Student: An arginine on a target helix stands out, since both an aspartate and a tyrosine of the starting nanobody meet it. The target is a DUF3221 domain-containing protein from Paenibacillus: MKIFALLLTVLLTFSGCSSMESEGGAQRTEIIGNVTAEQLLAREPGADIFQWEGLVYLNAEEIEWVQEEELEPGDLVGTIQQVYEQNRPFVDGMATVLPEGTEIYESKPHLGPILLAKKGDTYIKYLALIEG

The starting nanobody is: QVQLQESGGGLVQTGGSLRLSCKASGRTSSLKGMAWSRQAPGKQREFVASISWSDGYTYYSGSVKGRFTVSRDNAKETVYLQMNDLKPEDSAVYYCAAKKLNVPGGNLLLYDYWGRGTQVTVSS

In silico complex, binder last:
Amino acid sequence: MKIFALLLTVLLTFSGCSSMESEGGAQRTEIIGNVTAEQLLAREPGADIFQWEGLVYLNAEEIEWVQEEELEPGDLVGTIQQVYEQNRPFVDGMATVLPEGTEIYESKPHLGPILLAKKGDTYIKYLALIEG
Amino acid sequence: QVQLQESGGGLVQTGGSLRLSCKASGRTSSLKGMAWSRQAPGKQREFVASISWSDGYTYYSGSVKGRFTVSRDNAKETVYLQMNDLKPEDSAVYYCAAKKLNVPGGNLLLYDYWGRGTQVTVSS
């Protein structure tokens, strides 16, 4: 929904997408919804993410407050179903780094925006990218 | 590692303007973005505006779009919030924040570094 303020040039010409507006483009102001996997990967192609229940979860190893939380796995919420391929839409159950079959758990204590991915005997914290 | 210091808050009449500044110091080369948030008494902390370090894109909450402008001065490692047409509901403590992740939008959970805040009070 957003960049379309940039993209919404609406003359039925085949002059191409670039006709939408070139001047105000230095300042973008989209505020409406959560970050999509495609938006994030456009800026960070190597991002370690997965999508679950419509939300993108990002590897939180570089987020200090998340790493300081003492969390254990709670209930199993699902497993990674497939690895992302660039020519397809990013959908629930898809991950860029986590392998197919990786178990995903709620955190205990329950810390709402965090899920845990099982890696052998340890767990990796992922943070939901929720606008808020 | 990173310290943030806000300045520029104060008392202003409805319809007035203020300019907030936030200076970053320390290991600032790791920063990928900075934001302004605010919190009024009894309310949740609210995203106000952010600016990306890598491409200069800015983001605004709906409540301040058109009235507030975030900008930065790379040479001074300072981010500004120009606040125009202030209303009583803009009264809050305003906090500067910084993050190491290049993620667009206004998710405040991505921010590890926070200033102490500066009070803005808009009188009727």
């Amino acid at each position: 929904m957003k960049i379309f303020a940039l993209l919404l040039t609406v003359l039925l010409t085949f002059s191409g997408c670039s006709s939408m507006e070139s001047e105000g483009g230095a300042q973008r102001t989209e505020i409406i919804g959560n970050v999509t996997a495609e938006q994030l990967l456009a800026r960070e192609p190597g991002a370690d993410i997965f999508q679950w229940e419509g939300l993108v979860y990002l590897n939180a190893e570089e987020i200090e407050w998340v790493q300081e939380e003492e969390l254990e796995p709670g209930d199993l919420v699902g497993t990674i179903q497939q690895v992302y391929e660039q020519n397809r839409p990013f959908v629930d159950g898809m991950a860029t780094v986590l392998p197919e079959g990786t178990e995903i758990y709620e955190s205990k204590p329950h810390l709402g925006p965090i899920l845990l991915a099982k890696k052998g005997d340890t767990y990796i914290k992922y943070l939901a990218l929720i606008e808020g | 590692q990173v310290q943030l210091q806000e300045s520029g808050g104060g008392l202003v009449q409805t319809g007035g303007s203020l300019r907030l500044s936030c200076k970053a110091s320390g290991r600032t080369s790791s920063l990928k973005g900075m934001a302004w948030s605010r919190q009024a008494p009894g309310k949740q902390r609210e995203f106000v505006a952010s600016i990306s370090w890598s491409d200069g894109y800015t983001y605004y909450s709906g409540s301040v779009k058109g009235r507030f402008t975030v900008s930065r001065d790379n040479a001074k490692e300072t981010v500004y919030l120009q606040m125009n047409d202030l209303k009583p509901e803009d009264s809050a403590v305003y906090y500067c924040a910084a993050k190491k992740l290049n993620v667009p939008g206004g998710n405040l959970l991505l921010y590890d570094y926070w200033g102490r805040g500066t009070q803005v009070t808009v009188s009727s």

Tutor: That is the target's Arg43. Structures and effects on binding are all computed here, and none is measured. Numbering is sequential along each chain, not by an antibody scheme. Replaced residues are the binder's, and their partners are the target's unless stated otherwise.

Student: The first trial is Leu110Ile/Asp112Gly, in CDR3. Leu110 rests on Leu129, while Asp112 lies against Ile63 and Glu64 and hydrogen-bonds to the backbone of Glu64 and Trp65.

Tutor: The predicted loss is large. Ile110 turns to Ile63, and Gly112 hardly reaches Glu64. Losing the aspartate's hydrogen bonds may outweigh any relief from having two acids close together.

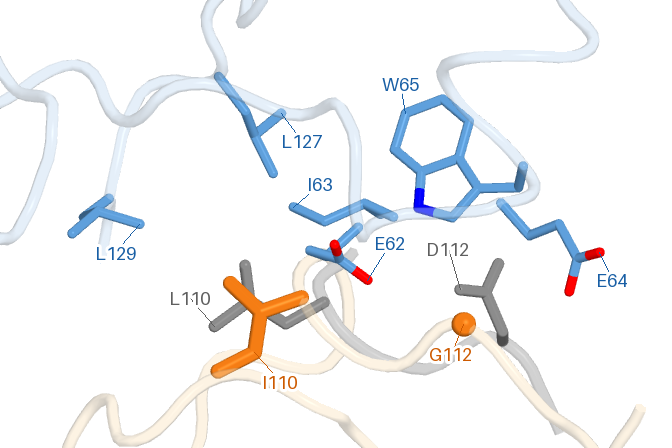
Asp112Gly and Leu110Ile near Ile63, Glu64, Trp65 and Leu129, with old side chains gray, new ones orange and target residues blue. These views use one predicted model apiece and draw its polar contacts as dashes; the text counts only contacts that most of the models share.

Student: What about Pro104Arg/Asp112Phe? Pro104 sits against Val35 and Arg43, and Asp112 again holds the backbone.

Tutor: It ranks far worse, and no reliable pose emerges. Arginine might be repelled by Arg43, and phenylalanine cannot supply the aspartate's hydrogen bonds.

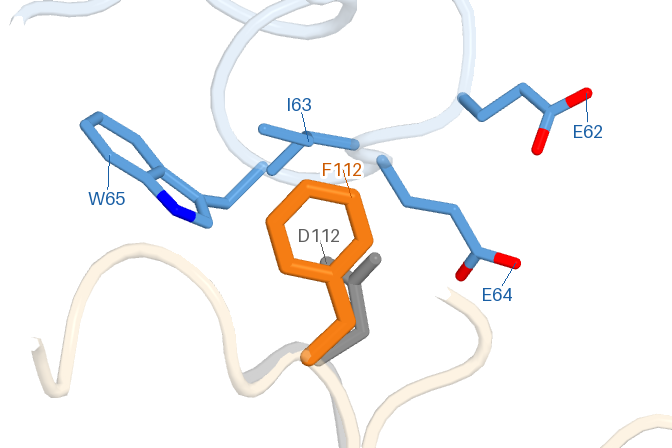
Asp112Phe, laid onto the earlier pose, beside Ile63, Glu64 and Trp65.

Student: And Lys100Ala/Asn107Gly? In CDR3, Lys100 forms a salt bridge with Glu64, and Asn107 hydrogen-bonds to the backbone of Ala128 and Ile130.

Tutor: That comes out behind in the prediction. Ala100 has no stable partner and Gly107 only brushes the target's tail, so either lost polar anchor could be responsible.

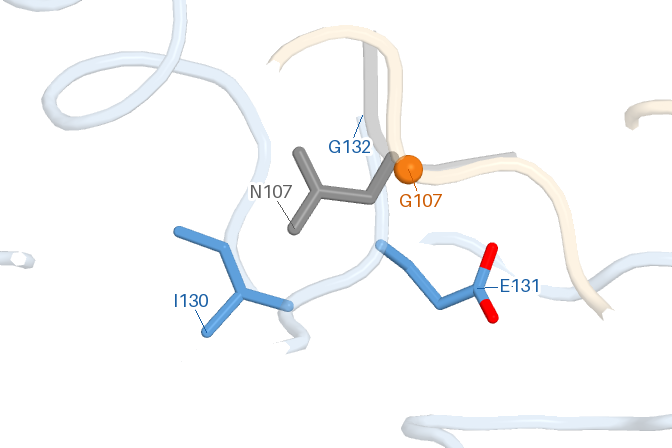
Asn107Gly near Ile130, Glu131 and Gly132, with the old binder laid onto the new pose.

Student: Next is Tyr59Arg/Gly105Arg. Tyr59, in CDR2, hydrogen-bonds to Arg43, and Gly105 grazes Glu131.

Tutor: This is a much poorer predicted binder, with no dependable pose. Extra positive charge near Arg43 is a plausible cause.

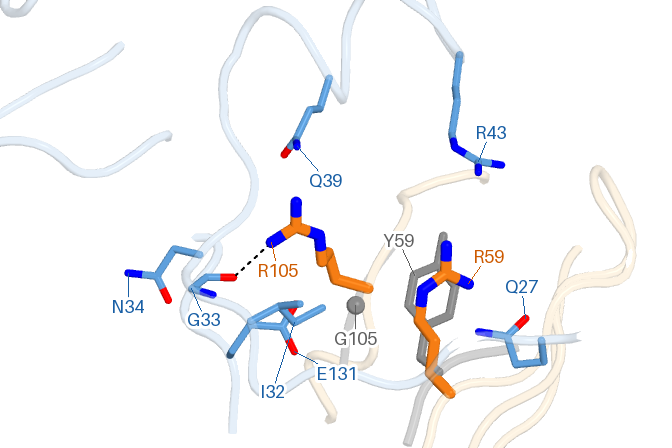
Gly105Arg and Tyr59Arg with Gln39, Arg43 and Glu131.

Student: How does Asp55Tyr/Tyr59His fare? Both CDR2 residues engage Arg43, the aspartate through a salt bridge.

Tutor: The predicted effect is strongly negative, and the pose is again uncertain. Replacing both probably undoes the grip on Arg43.

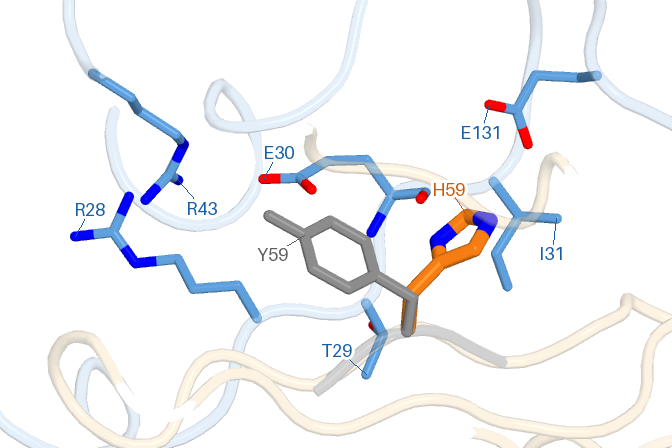
Tyr59His, laid onto the earlier pose, near Thr29, Ile31 and Arg43.

Student: Then Thr58Gln/Asn107Ser? Thr58 skims Gln27, Arg28 and Thr29, while Asn107 bonds to the Ala128 and Ile130 backbone.

Tutor: A predicted gain makes this the current lead. Gln58 lies along Arg28, hydrogen-bonds to it and pairs backbones with Thr29. Ser107 keeps a bond to Ile130 and meets Leu129. Firmer contact with the target's strand may be what helps.

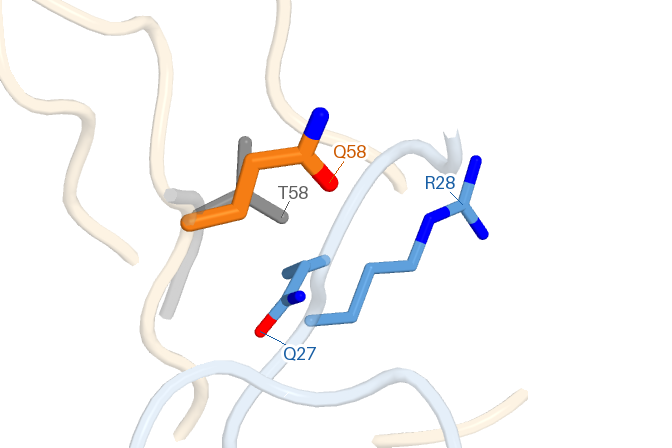
Thr58Gln beside Gln27 and Arg28.

Student: On that lead, what does Tyr57Met/Gly106Tyr do? Tyr57 leans on Arg43, and Gly106 shares a backbone hydrogen bond with Gly132.

Tutor: It ranks worse. Met57 makes only faint contact, and Tyr106 bonds to Gly33 and Glu131 but lets go of Gly132. Glycine's flexibility may matter more than added contacts.

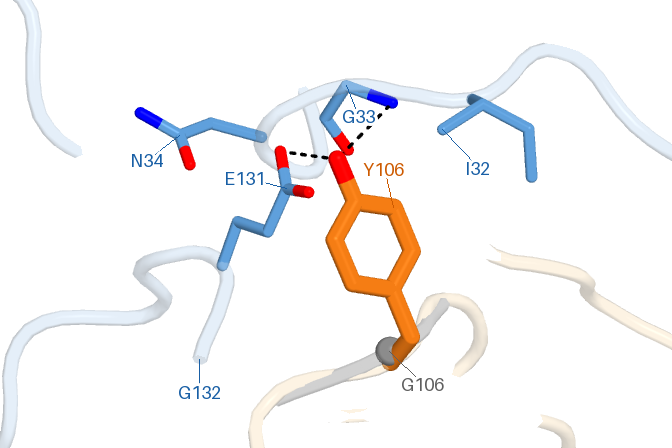
Gly106Tyr near Gly33, Glu131 and Gly132.

Student: Consider Pro104Arg/Leu110Phe. Pro104 now touches Leu40 as well as Val35 and Arg43, and Leu110 rests on Leu129.

Tutor: It falls far behind in the prediction, without a trustworthy pose. Both trials with Arg104 end this way, suggesting that a long cation suits this largely nonpolar spot badly, though neither tests it alone.

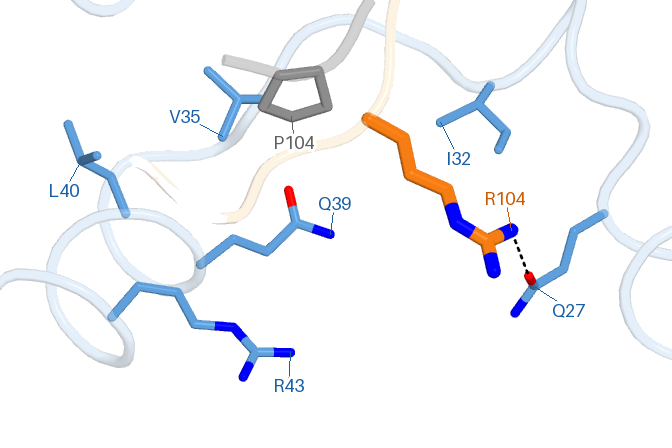
Pro104Arg among Val35, Leu40 and Arg43.

Student: What of Leu101Trp/Leu108Asn? In CDR3, Leu101 contacts Glu62 and Ile63, and Leu108 contacts Gly132.

Tutor: The predicted effect is negative. Trp101 also reaches the target's Leu58, but Asn108 is barely engaged. The pose moves, breaking the salt bridge from binder Lys100 to Glu64, which may explain the loss.

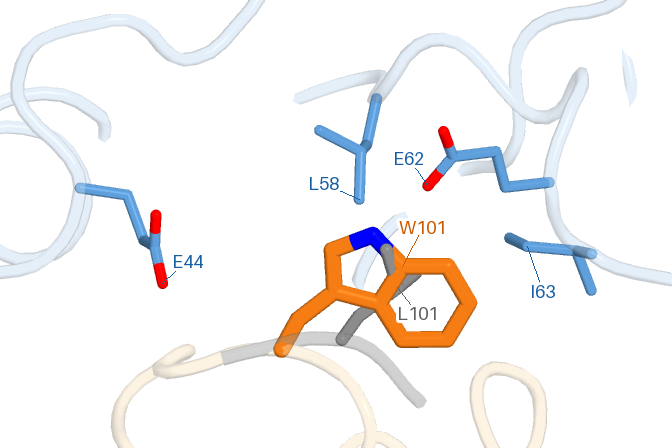
Leu101Trp near the target's Leu58, Glu62 and Ile63.

Student: And Lys100Pro/Asp112Gly? Lys100 pairs with Glu64's charge, and Asp112 with the Glu64 and Trp65 backbone.

Tutor: It brings a large predicted loss. Pro100 finds no lasting contact and Gly112 merely brushes Trp65, so much of the hold around Glu64 appears to go.

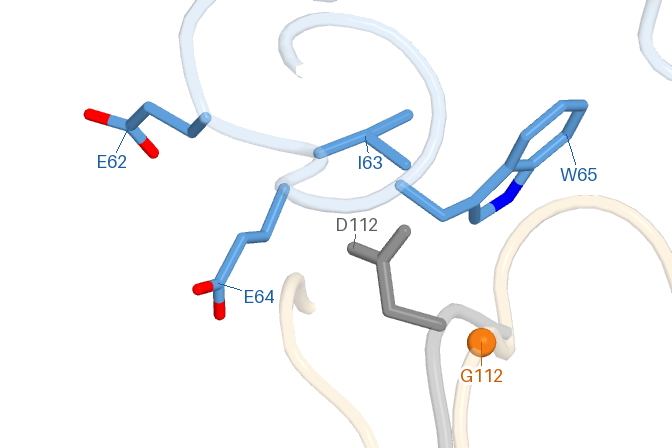
Asp112Gly beside Ile63, Glu64 and Trp65.

Student: Tyr57Trp/Gly106His comes next, replacing the ring on Arg43 and the glycine bonded to Gly132.

Tutor: This is a poorer predicted binder. Trp57 spans Arg28 and Arg43, and His106 keeps Gly132 while bonding to Ile31 and Glu131. Binder Gln58 loses its backbone pairing with Thr29, so the added bulk may displace the binder.

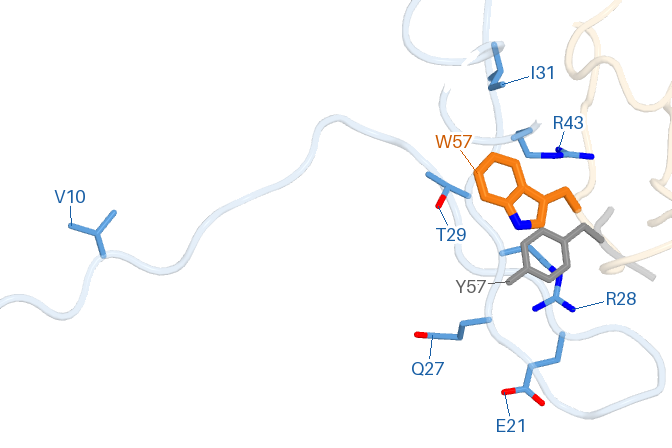
Tyr57Trp near Arg28, Thr29 and Arg43.

Student: How about Tyr57Ser/Leu101Asn? Tyr57 lies on Arg43, and Leu101 on Glu62 and Ile63.

Tutor: It comes out ahead in the prediction and becomes the current lead. Both new residues hardly touch the target, while binder Asn102 settles against Arg43. Smaller or more polar side chains may let the loops reseat, but the contacts don't clearly explain the gain.

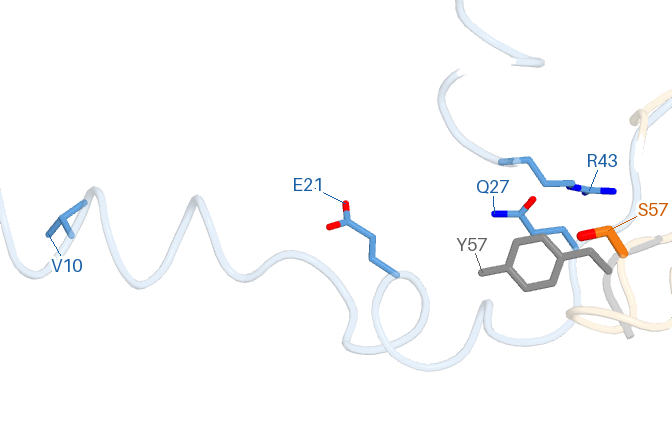
Tyr57Ser near Gln27 and Arg43.

Student: From there, Leu108Lys/Leu110Ile? Leu108 lies against Gly132 and pairs with its backbone, and Leu110 touches Leu129.

Tutor: That ranks far worse. Lys108 nearly loses Gly132, Ile110 moves to Ile63, and binder Asn102 no longer rests on Arg43. A looser hold on the target's tail may contribute.

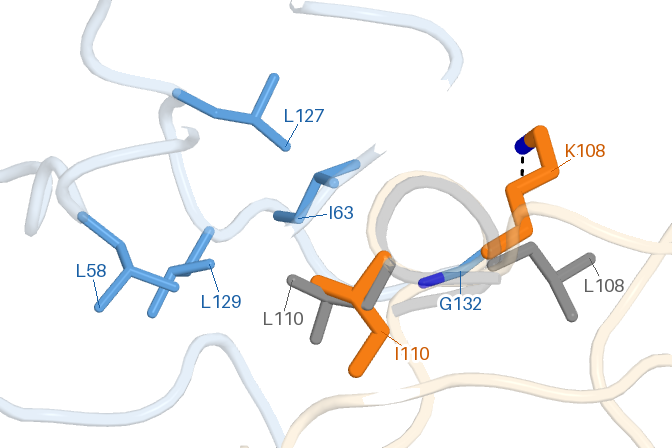
Leu110Ile and Leu108Lys with Ile63, Leu129 and Gly132.

Student: What happens with Ser57Pro/Gly106Pro? Ser57 grazes Gln27 and Arg43, while Gly106's backbone bonds to Glu131 and Gly132.

Tutor: The result is a predicted loss. Pro57 meets Arg43 and Pro106 meets Ile31 and Glu131, but binder Ser52 and Tyr59 lose their hydrogen bonds to Arg43. The rigid rings may distort the loops.

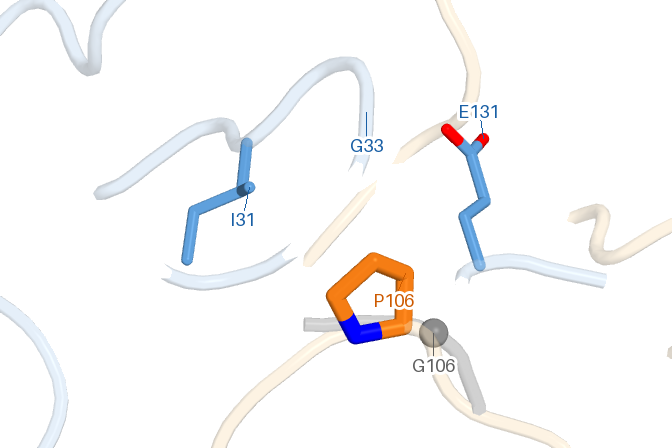
Gly106Pro near Ile31, Gly33 and Glu131.

Student: And Gln58Leu/Asp112Lys? Gln58 rests on Arg28 and pairs with the Gln27 and Thr29 backbone. Asp112 bonds to the backbone beside Glu64's like charge.

Tutor: It is a far poorer predicted binder. Leu58 retains only the Thr29 pairing. Lys112 forms a salt bridge with Glu64, but the aspartate's backbone bonds and binder Lys100's bridge vanish. Those hydrogen bonds seem to count for more than matching charges at 112.

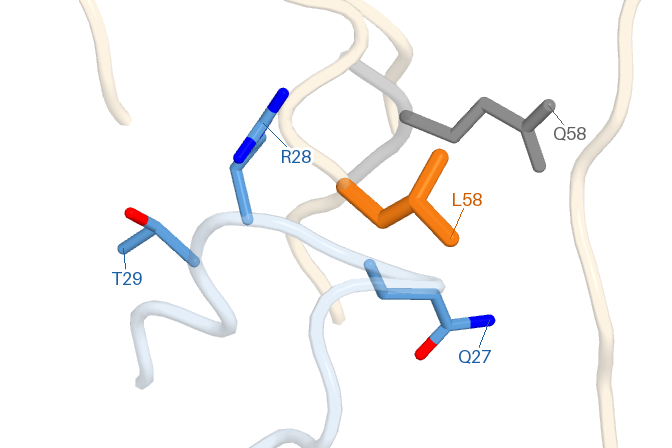
Gln58Leu beside Gln27, Arg28 and Thr29.

Student: What about Tyr111Trp/Tyr113Asp, at the end of CDR3? Tyr111 brushes Trp65, and Tyr113 hydrogen-bonds to Glu64.

Tutor: The predicted effect is sharply negative. Neither new residue holds a contact, and binder Lys100 loses its salt bridge. Asp113 probably puts an unwelcome negative charge near Glu64.

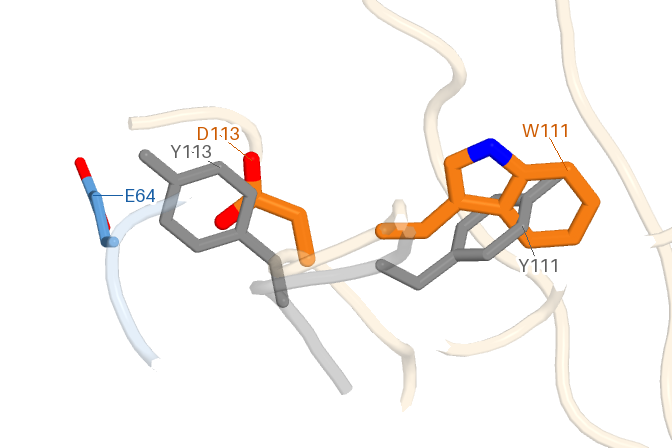
Tyr113Asp and Tyr111Trp with Glu64.

Student: Then Ser52Asp/Leu110Val? Ser52, in CDR2, hydrogen-bonds to Arg43, and Leu110 rests on Leu129.

Tutor: It ranks better and is now the current lead. Asp52 forms a salt bridge with Arg43, a likely source of the gain, though it isn't tested alone. Val110 moves to Ile63, as isoleucine does in losing trials, so that move cannot by itself explain the outcomes.

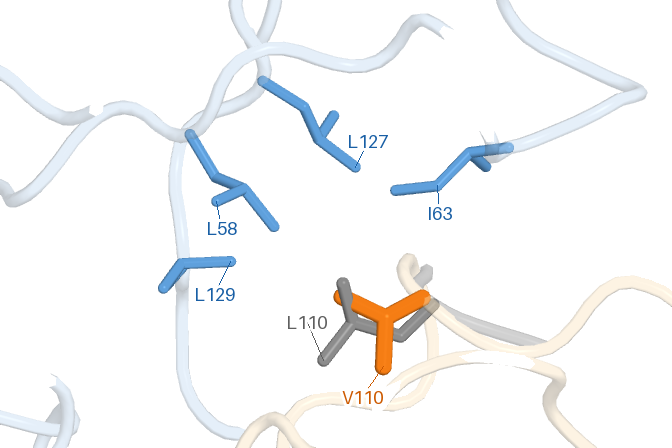
Leu110Val near Ile63, Leu127 and Leu129.

Student: And Asn102Asp/Val103Ile? In CDR3, Asn102 hydrogen-bonds to both Arg43 and Glu44, and Val103 touches Leu129.

Tutor: This comes out behind in the prediction. Asp102 gains a salt bridge with Arg43 but sits close to Glu44, where repulsion may replace the amide's hydrogen bond. Ile103 adds the target's Leu58, while binder Pro104 leaves Val35.

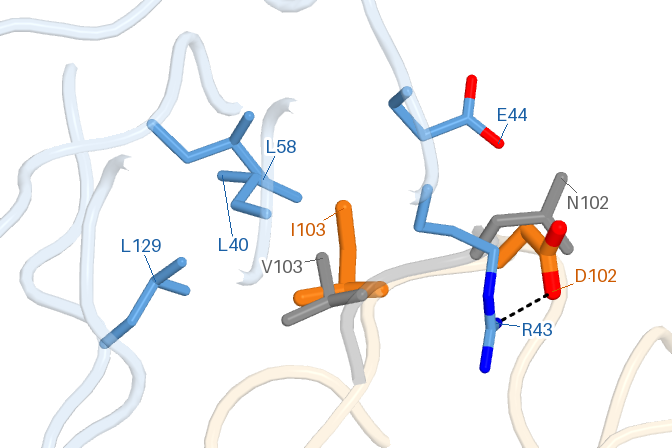
Asn102Asp and Val103Ile among the target's Arg43, Glu44, Leu58 and Leu129.

Student: Which design is best overall?

Tutor: The one carrying Ser52Asp/Tyr57Ser/Thr58Gln/Leu101Asn/Asn107Ser/Leu110Val. It ranks far better than the start, with a confidently predicted interface. Its sequence is: QVQLQESGGGLVQTGGSLRLSCKASGRTSSLKGMAWSRQAPGKQREFVASIDWSDGSQYYSGSVKGRFTVSRDNAKETVYLQMNDLKPEDSAVYYCAAKKNNVPGGSLLVYDYWGRGTQVTVSS

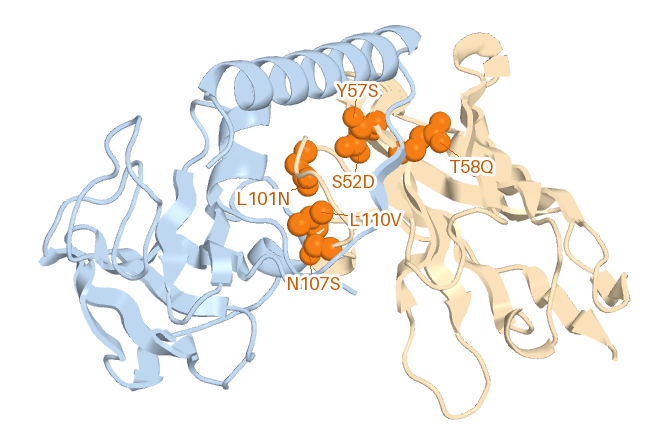
The whole final complex, with the target pale blue, the binder pale orange and side chains that differ from the start as orange spheres.

Student: So what does this target want from a binder?

Tutor: The predictions favor surrounding its Arg43 with the binder's acidic Asp52 and Asp55, the hydroxyl of Tyr59 and a neutral Asn102 that also suits Glu44. Around the target's Glu64, they favor Lys100, Tyr113 and the backbone-binding Asp112. Binder Gln58 and Tyr60 pair with the target's backbone from Gln27 to Ile31, while Gly106, Ser107 and Leu108 hold its tail. Nonpolar Val103, Pro104, Leu109 and Val110 cover the target's Leu129, Val35, Trp65 and Ile63, respectively, and binder positions 57 and 101 tolerate modest polar residues.

Since every replacement comes in a pair, individual effects remain inferences. Still, the predictions disfavor added positive charge near Arg43, new acids beside Glu44 or Glu64, and replacing the binder's Tyr59, Gly106 or Asp112.